# Mutating a nanobody against a DUF600 family protein

A helix tyrosine is the landmark of this site on a DUF600 family protein from Paracoccaceae. The nanobody (VHH) binder brings its CDR3 loop against that ring, while CDR1 and CDR2 reach the neighbouring strands.

Target sequence: MSEMADLIGAIVGNHKAFEGPWVTFSLVIGFDKDGDPDNSYGYLYKPDGDFEAITAGLRTVRPAMAAYLRSVYSDGPRPLKMLIQFDRTSGRFNVQFEDKDPKCWAVTPADIYGFIESLRPKFEP

Starting binder sequence: QVQLVESGGGLVQAGGSLRLSCAASGFTISNRHMAWYRQAPGKEREWVAAILGFGDTTKYADSVKGRFTISRDNAKNTVYLQMNSLKPEDTAVYYCYVFASRHYWGQGTQVTVSA

Structure prediction before any mutation:
Amino acid sequence: MSEMADLIGAIVGNHKAFEGPWVTFSLVIGFDKDGDPDNSYGYLYKPDGDFEAITAGLRTVRPAMAAYLRSVYSDGPRPLKMLIQFDRTSGRFNVQFEDKDPKCWAVTPADIYGFIESLRPKFEP
Amino acid sequence: QVQLVESGGGLVQAGGSLRLSCAASGFTISNRHMAWYRQAPGKEREWVAAILGFGDTTKYADSVKGRFTISRDNAKNTVYLQMNSLKPEDTAVYYCYVFASRHYWGQGTQVTVSA
Repeated sequence: MSEMADLIGAIVGNHKAFEGPWVTFSLVIGFDKDGDPDNSYGYLYKPDGDFEAITAGLRTVRPAMAAYLRSVYSDGPRPLKMLIQFDRTSGRFNVQFEDKDPKCWAVTPADIYGFIESLRPKFEP
Repeated sequence: QVQLVESGGGLVQAGGSLRLSCAASGFTISNRHMAWYRQAPGKEREWVAAILGFGDTTKYADSVKGRFTISRDNAKNTVYLQMNSLKPEDTAVYYCYVFASRHYWGQGTQVTVSA
């Protein structure tokens, strides 16, 4: 099993919204200065086009996150933020790191619909 | 059917307070993003406040920070906007908003603040 598979499993296992129907999720995780997860926010997306707000269990995902970061982040400072996207149907995932801009993927409360849609995973068929 | 019904608007003097309610039906408001918008005559509808599904985090437009408070009561399936220190520029029709399968708006409640 890959370190990403373990991380996705920890995310999905920690939030009751994943017990209902869902197709994809997007999750933003922020890190403190020591490189530990200290905040998270995102959405799961349902087959009917609806969504639910989700968060990671920060303590629960910490071991899997540490293992994953060791496997892919081999030098330099730890990331500031990370976006994880997953498609349950295909098993595809996407990971993006942001090392500089704390406003990357920031919630836009004045246009909350636009924000939710901007995070919706767009995997090629 | 999803429905949002606002109430609690009225006429109030500057410096006064009002509490708006938004009763939701046809869906459960828990863990959803709910918001208030307002529209003054001749102006575009503008965002006022949101309560986010991420642990009920609240956000406010700069013009209302420190004066307005958004909250919700999941047992009553209702969102509130407590408006304090009201100013004439707060005069508007206030709308409750949710995005579920599509955009849903209430019909609005008029708030009028006299000098």

Every structure and every effect on binding described here is predicted by computation, not measured. Residues are numbered sequentially along each chain, not by an antibody scheme.

The landmark is target Y113, met at the start by binder H103 and F99, the latter also touching target F51. Binder F54 lies across target Y41, G42, Y43 and A53. Binder R32 pairs with target D50, and binder H33 hydrogen-bonds to target Y43. Binder Y37, W47 and K59 meet the target loop at P109 and A110. Each step mutates the working design, meaning the best binder so far.

## 1. R32N + F54L

The double mutant comes out far behind in the prediction. Binder R32 had formed a salt bridge with target D50 and a hydrogen bond to the target F51 backbone, while binder F54 covered the strands. Asparagine lacks the charge and reach, and leucine lacks the ring. The mutant cannot be placed reliably, and either loss could be responsible. Neither mutation is kept.

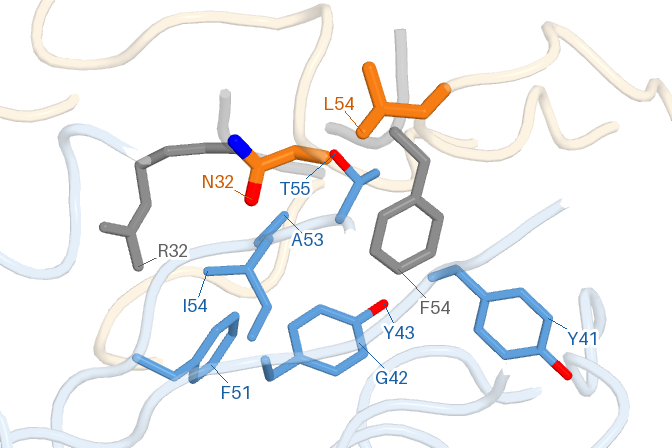
R32N + F54L, with old side chains gray, new ones orange, and target Y41, G42, Y43, F51, A53, I54 and T55 blue. Throughout, dashed lines are the polar contacts of just the one model drawn; a bond that most other predictions lack is treated as absent in the text.

## 2. F54I

The predicted effect is negative, so phenylalanine stays. Its ring rests on target Y41, G42, Y43 and A53, whereas isoleucine yields no dependable model of the complex. Glycine leaves a strand's backbone exposed, and a flat ring probably covers such a surface better than a branched aliphatic group.

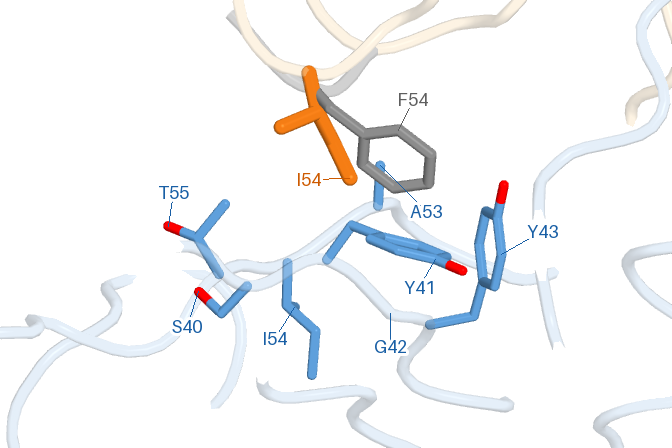
F54I beside target S40 to Y43 and A53 to T55.

## 3. F99N

This mutant is a poorer predicted binder and is dropped. Binder F99 had spanned target F51 and Y113, linking a strand to the helix. With asparagine the binding geometry is uncertain, but a small polar amide is plausibly a poor substitute between these aromatic side chains.

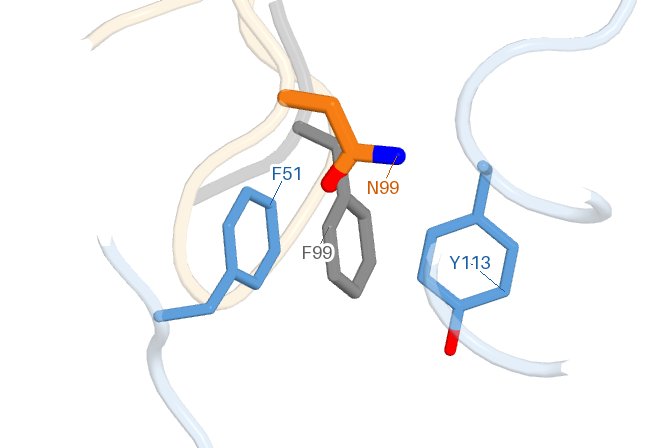
F99N with target F51 and Y113.

## 4. F99L + A100G

Together these mutations are expected to reduce affinity, and the starting sequence remains the working design. Leucine replaces the ring against target F51 and Y113, and glycine replaces an alanine that only grazed target D50 and F51. No trustworthy arrangement emerges. An altered fit, a floppier CDR3 or both could be the cause.

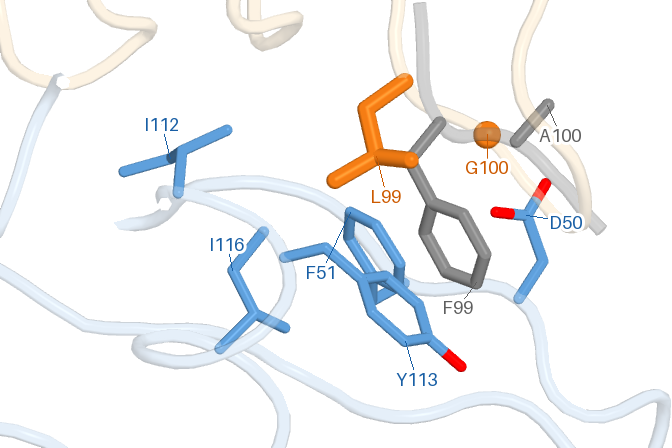
F99L + A100G near target D50, F51, I112, Y113 and I116.

## 5. F54W

Tryptophan is predicted to improve binding greatly, and it enters the working design. It retains the phenylalanine's contacts with target Y41, G42, Y43 and A53 and extends to target T55, V107 and F115. Binder W54 also hydrogen-bonds to the backbone of target G42 and I54. The indole offers a wider flat face and an NH donor, which likely suit a patch that mixes hydrophobic side chains with accessible backbone.

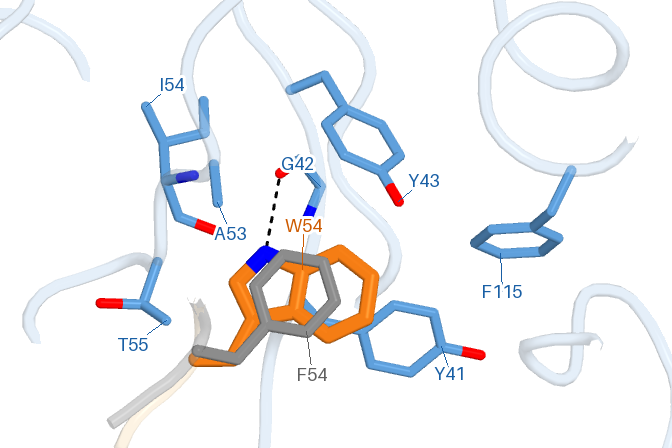
F54W among target Y41, G42, Y43, A53, I54, T55 and F115.

## 6. H33Y + F99W

The pair falls behind the new working design in the prediction and is set aside. Binder H33 had hydrogen-bonded to target Y43 and nestled against it, I112 and I116. Tyrosine keeps only target I112 of these and turns to target P109, bonding to its backbone. Binder W99 still meets target F51 and Y113.

New hydrogen bonds join binder N31 to target A53 and binder S101 to target D50. Losing the link to target Y43 may outweigh them, though the bulkier ring at binder position 99 could also be costly.

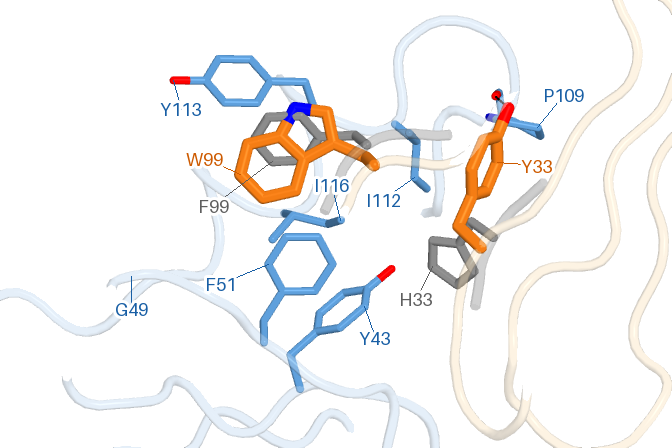
H33Y + F99W with target Y43, G49, F51, P109, I112, Y113 and I116.

## 7. F99N

Now made alongside binder W54, this mutation is again predicted to impair binding and is not kept. Asparagine still reaches target F51 and Y113. The hydrogen bonds from binder N31 and S101 seen in step 6 appear, while binder L52 leaves target V107. Touching the same neighbours seems insufficient, perhaps because an amide buries less nonpolar surface than a phenyl ring.

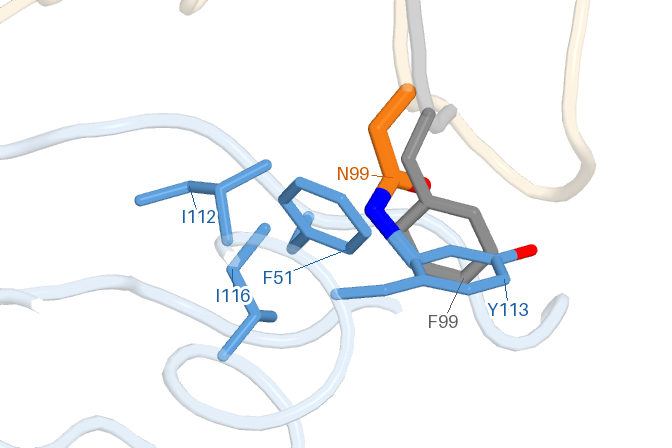
F99N beside target F51, I112, Y113 and I116.

## 8. N31Q

The predicted effect is neutral, and the working design keeps N31. Asparagine only brushes target A53, and the longer glutamine brushes both target A53 and H15. Neither amide engages firmly in this comparison, which may be why the extra length matters little.

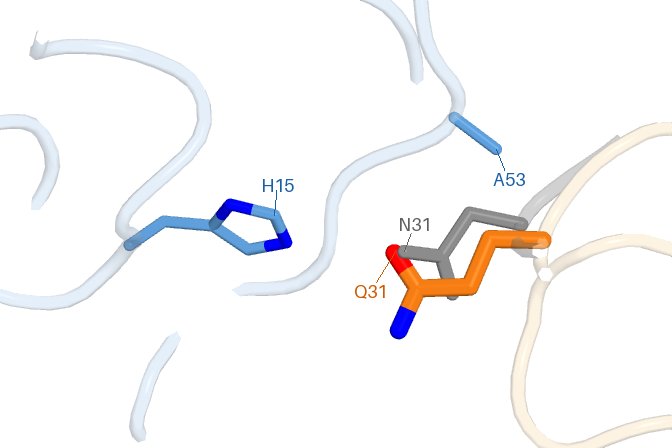
N31Q near target H15 and A53.

## 9. H103W

The larger ring makes a poorer predicted binder, so histidine stays. Both side chains lean on target Y113, but the surroundings change. Binder F99 trades target F51 for I112, and binder Y37 loses its hydrogen bond to the target A110 backbone. The bonds from binder N31 and S101 appear again. Tryptophan may disturb its neighbours without finding a new partner of its own.

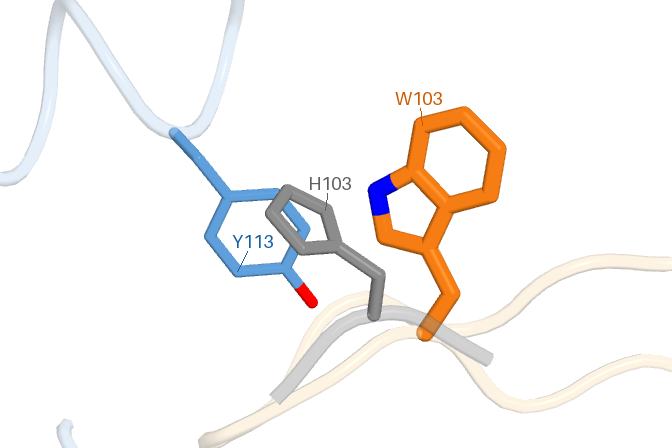
H103W against target Y113.

## 10. G53S

Serine is expected to reduce affinity and is discarded. Like the glycine, it makes only glancing contact with target A53, and the binder S101 backbone gains a hydrogen bond to target D50. These contacts do not explain the loss. Possibly glycine allows a backbone shape that seats the adjacent binder W54.

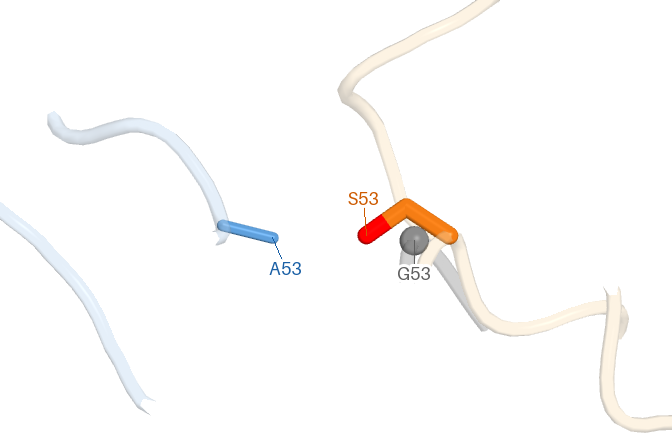
Binder G53S next to target A53.

## 11. R32W

The predicted effect is strongly negative, and arginine is retained. Tryptophan lies along target D50, F51 and E52 but cannot replace the salt bridge to D50. The binder also shifts, separating its Y37 from target A110 and its F99 from target F51. This acidic stretch seems to prefer a flexible, positively charged partner to a bulky neutral one.

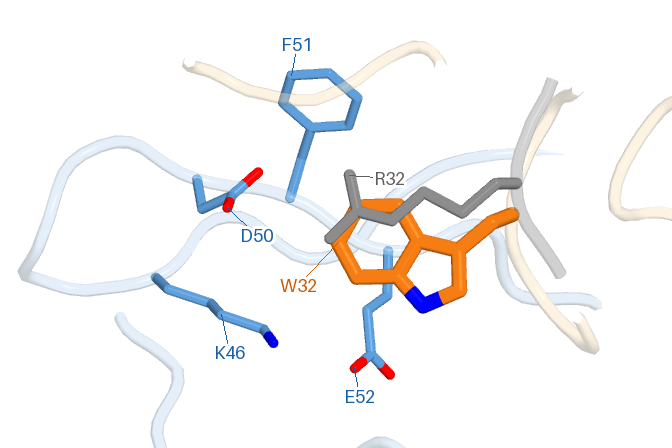
R32W with target K46, D50, F51 and E52.

## 12. W54G

Removing the side chain gives a far poorer predicted binder, and W54 stays. Glycine has nothing to spread over the target's Y41 to Y43 strand or extend toward its V107 and F115, and the complex is no longer modelled with confidence. Together with steps 2 and 5, this suggests that a broad aromatic face here anchors the interface.

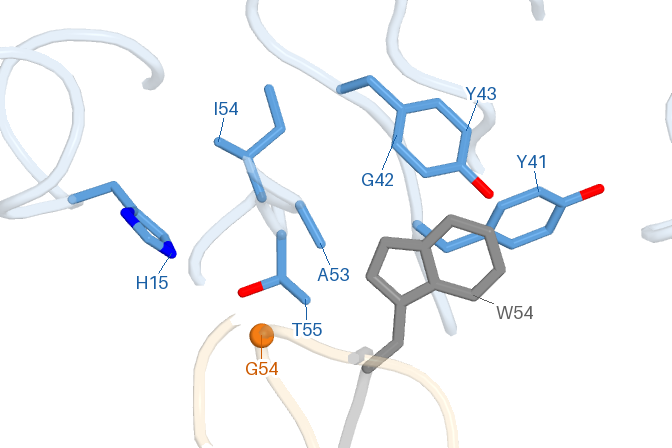
W54G with target H15, Y41 to Y43 and A53 to T55.

## 13. Y97L

Leucine comes out ahead in the prediction and joins the working design. Old and new side chains both merely skim target Y113, so the benefit looks indirect. The binder V98 backbone gains a hydrogen bond to target Y113, binder F99 adds target I112, and the backbones of binder N31 and target A53 pair up. Binder Y37 and L52 lose their respective contacts with target A110 and V107. A smaller residue at the base of CDR3 may let the loop settle against the helix.

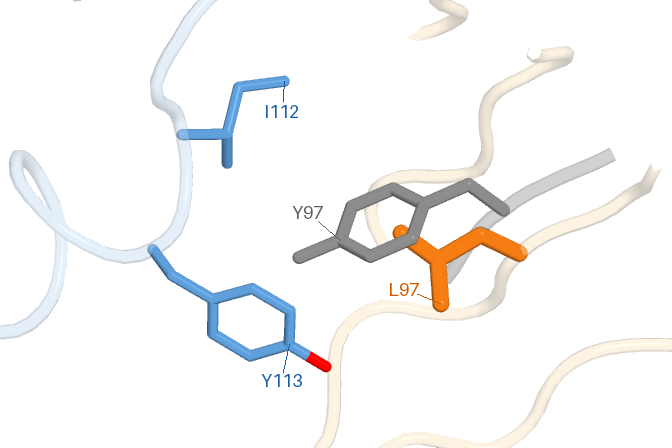
Y97L near target I112 and Y113.

## 14. F99M + R102Y

This combination is predicted to impair binding severely and is dropped. Binder F99 had touched target F51, I112 and Y113, whereas methionine holds only I112. Binder R102 had lightly met target Y113, and tyrosine finds no lasting partner. The lost aromatic contacts are a likely cause, although the two mutations are not tested separately.

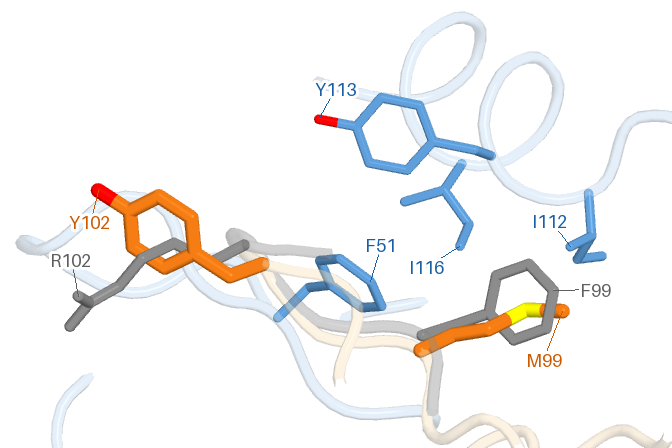
F99M + R102Y with target F51, I112, Y113 and I116.

## 15. M34A + T58P

These mutations are expected to enhance affinity, and both are carried forward. Neither position has a persistent contact with the target before or after, and the hydrogen bond from binder V98 to target Y113 disappears, so the contacts do not account for the gain. Alanine might adjust the core beneath CDR1, or proline might stiffen the end of CDR2, but neither can be credited alone.

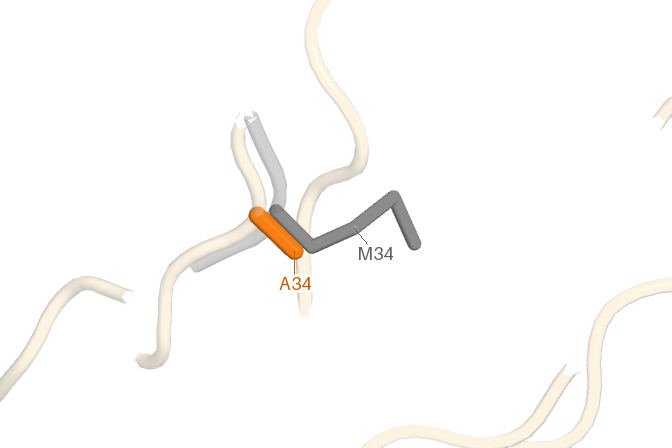
M34A in the binder, with no target residue near enough to draw.

## 16. F99L + R102T

The prediction puts this variant far behind, leaving the working design unchanged. Leucine keeps target I112 but gives up target F51 and Y113, and threonine loses the arginine's faint contact with target Y113. As in step 14, an aliphatic side chain seems unable to span the patch, though both steps also remove binder R102.

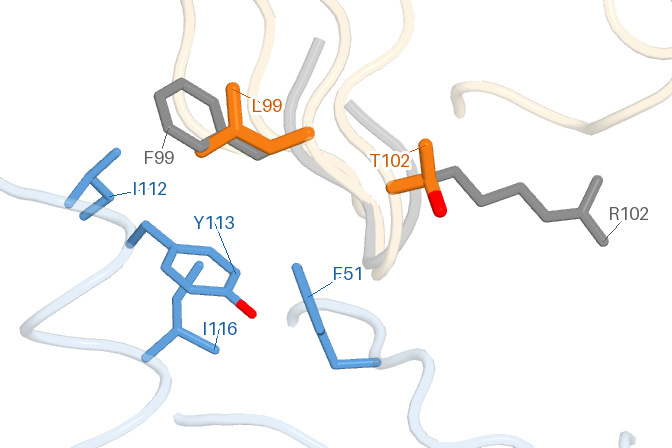
F99L + R102T beside target F51, I112, Y113 and I116.

## 17. A100K

Predicted binding is essentially unchanged, so alanine remains. Lysine preserves the backbone hydrogen bond that binder A100 now makes to target Y113 and adds a salt bridge with target D50. That carboxylate already has binder R32 as a partner, and the cost of desolvating and ordering a lysine may cancel the extra attraction.

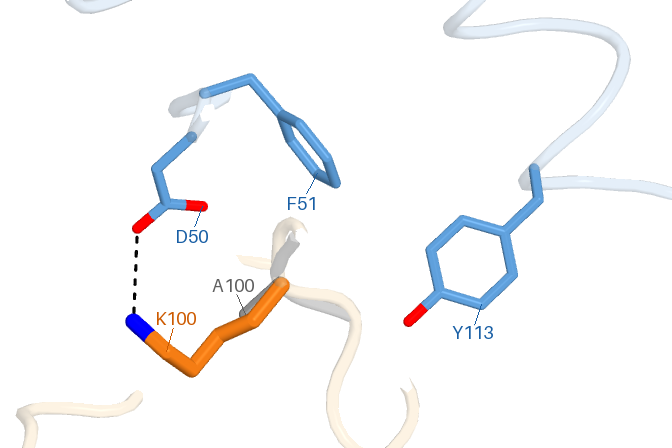
A100K with target D50, F51 and Y113.

## 18. N31M + F99G

The pair is expected to reduce affinity sharply and is not adopted. In the working design, binder N31 rests against target E52 and hydrogen-bonds to it. Methionine loses this but keeps the backbone pairing with target A53. Glycine at binder position 99 abandons target I112 and Y113 and scarcely reaches F51. A new contact between binder W54 and target I54 does not compensate, and both mutations may contribute to the loss.

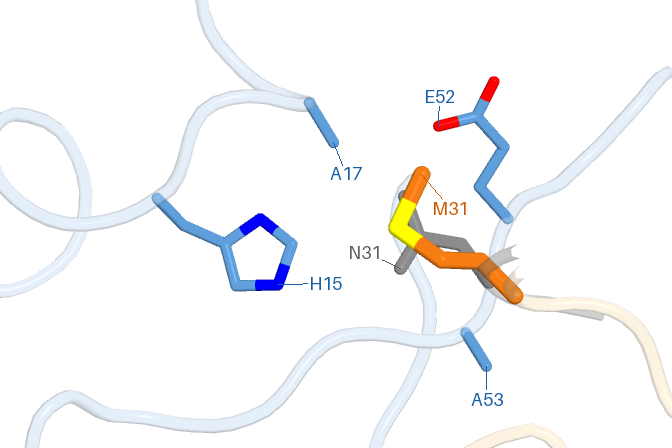
N31M near target H15, A17, E52 and A53.

## The final design and what the target wants

The best design is the one from step 15, carrying M34A + F54W + T58P + Y97L. It is a far better predicted binder than the start, and its interface is modelled with confidence.

Final binder sequence: QVQLVESGGGLVQAGGSLRLSCAASGFTISNRHAAWYRQAPGKEREWVAAILGWGDTPKYADSVKGRFTISRDNAKNTVYLQMNSLKPEDTAVYYCLVFASRHYWGQGTQVTVSA

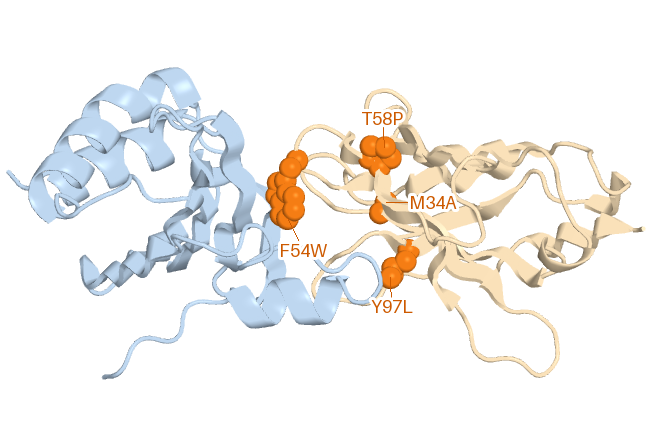
The final complex, with the target pale blue, the binder pale orange and the side chains that differ from the start as orange spheres.

The predictions favor a broad aromatic side chain at binder position 54, covering the target strands around G42 and bonding to their backbone. Tryptophan does best among those tried. At binder position 99 they favor phenylalanine, bridging target F51, I112 and Y113. Every variant that replaces it falls behind, although only asparagine is tested alone.

On the polar side, they favor binder R32 for its salt bridge to target D50, despite the like charge of target K46 nearby. Binder H33 and N31 supply hydrogen bonds to target Y43 and E52 respectively, though their individual worth is less clear. Binder W47 and K59 cover the target loop around P109 and remain untested. Around these contacts, the predictions favor binder G53, L97 and H103, and A34 together with P58, so positions that hardly meet the target deserve attention too.

The changes to avoid in the binder are small or aliphatic residues at 54, replacement of F99, tryptophan at 32 or 103, and serine at 53. An added contact is not enough by itself: new hydrogen bonds appear in several poorer predicted binders, and a further salt bridge to target D50 leaves predicted affinity about where it was.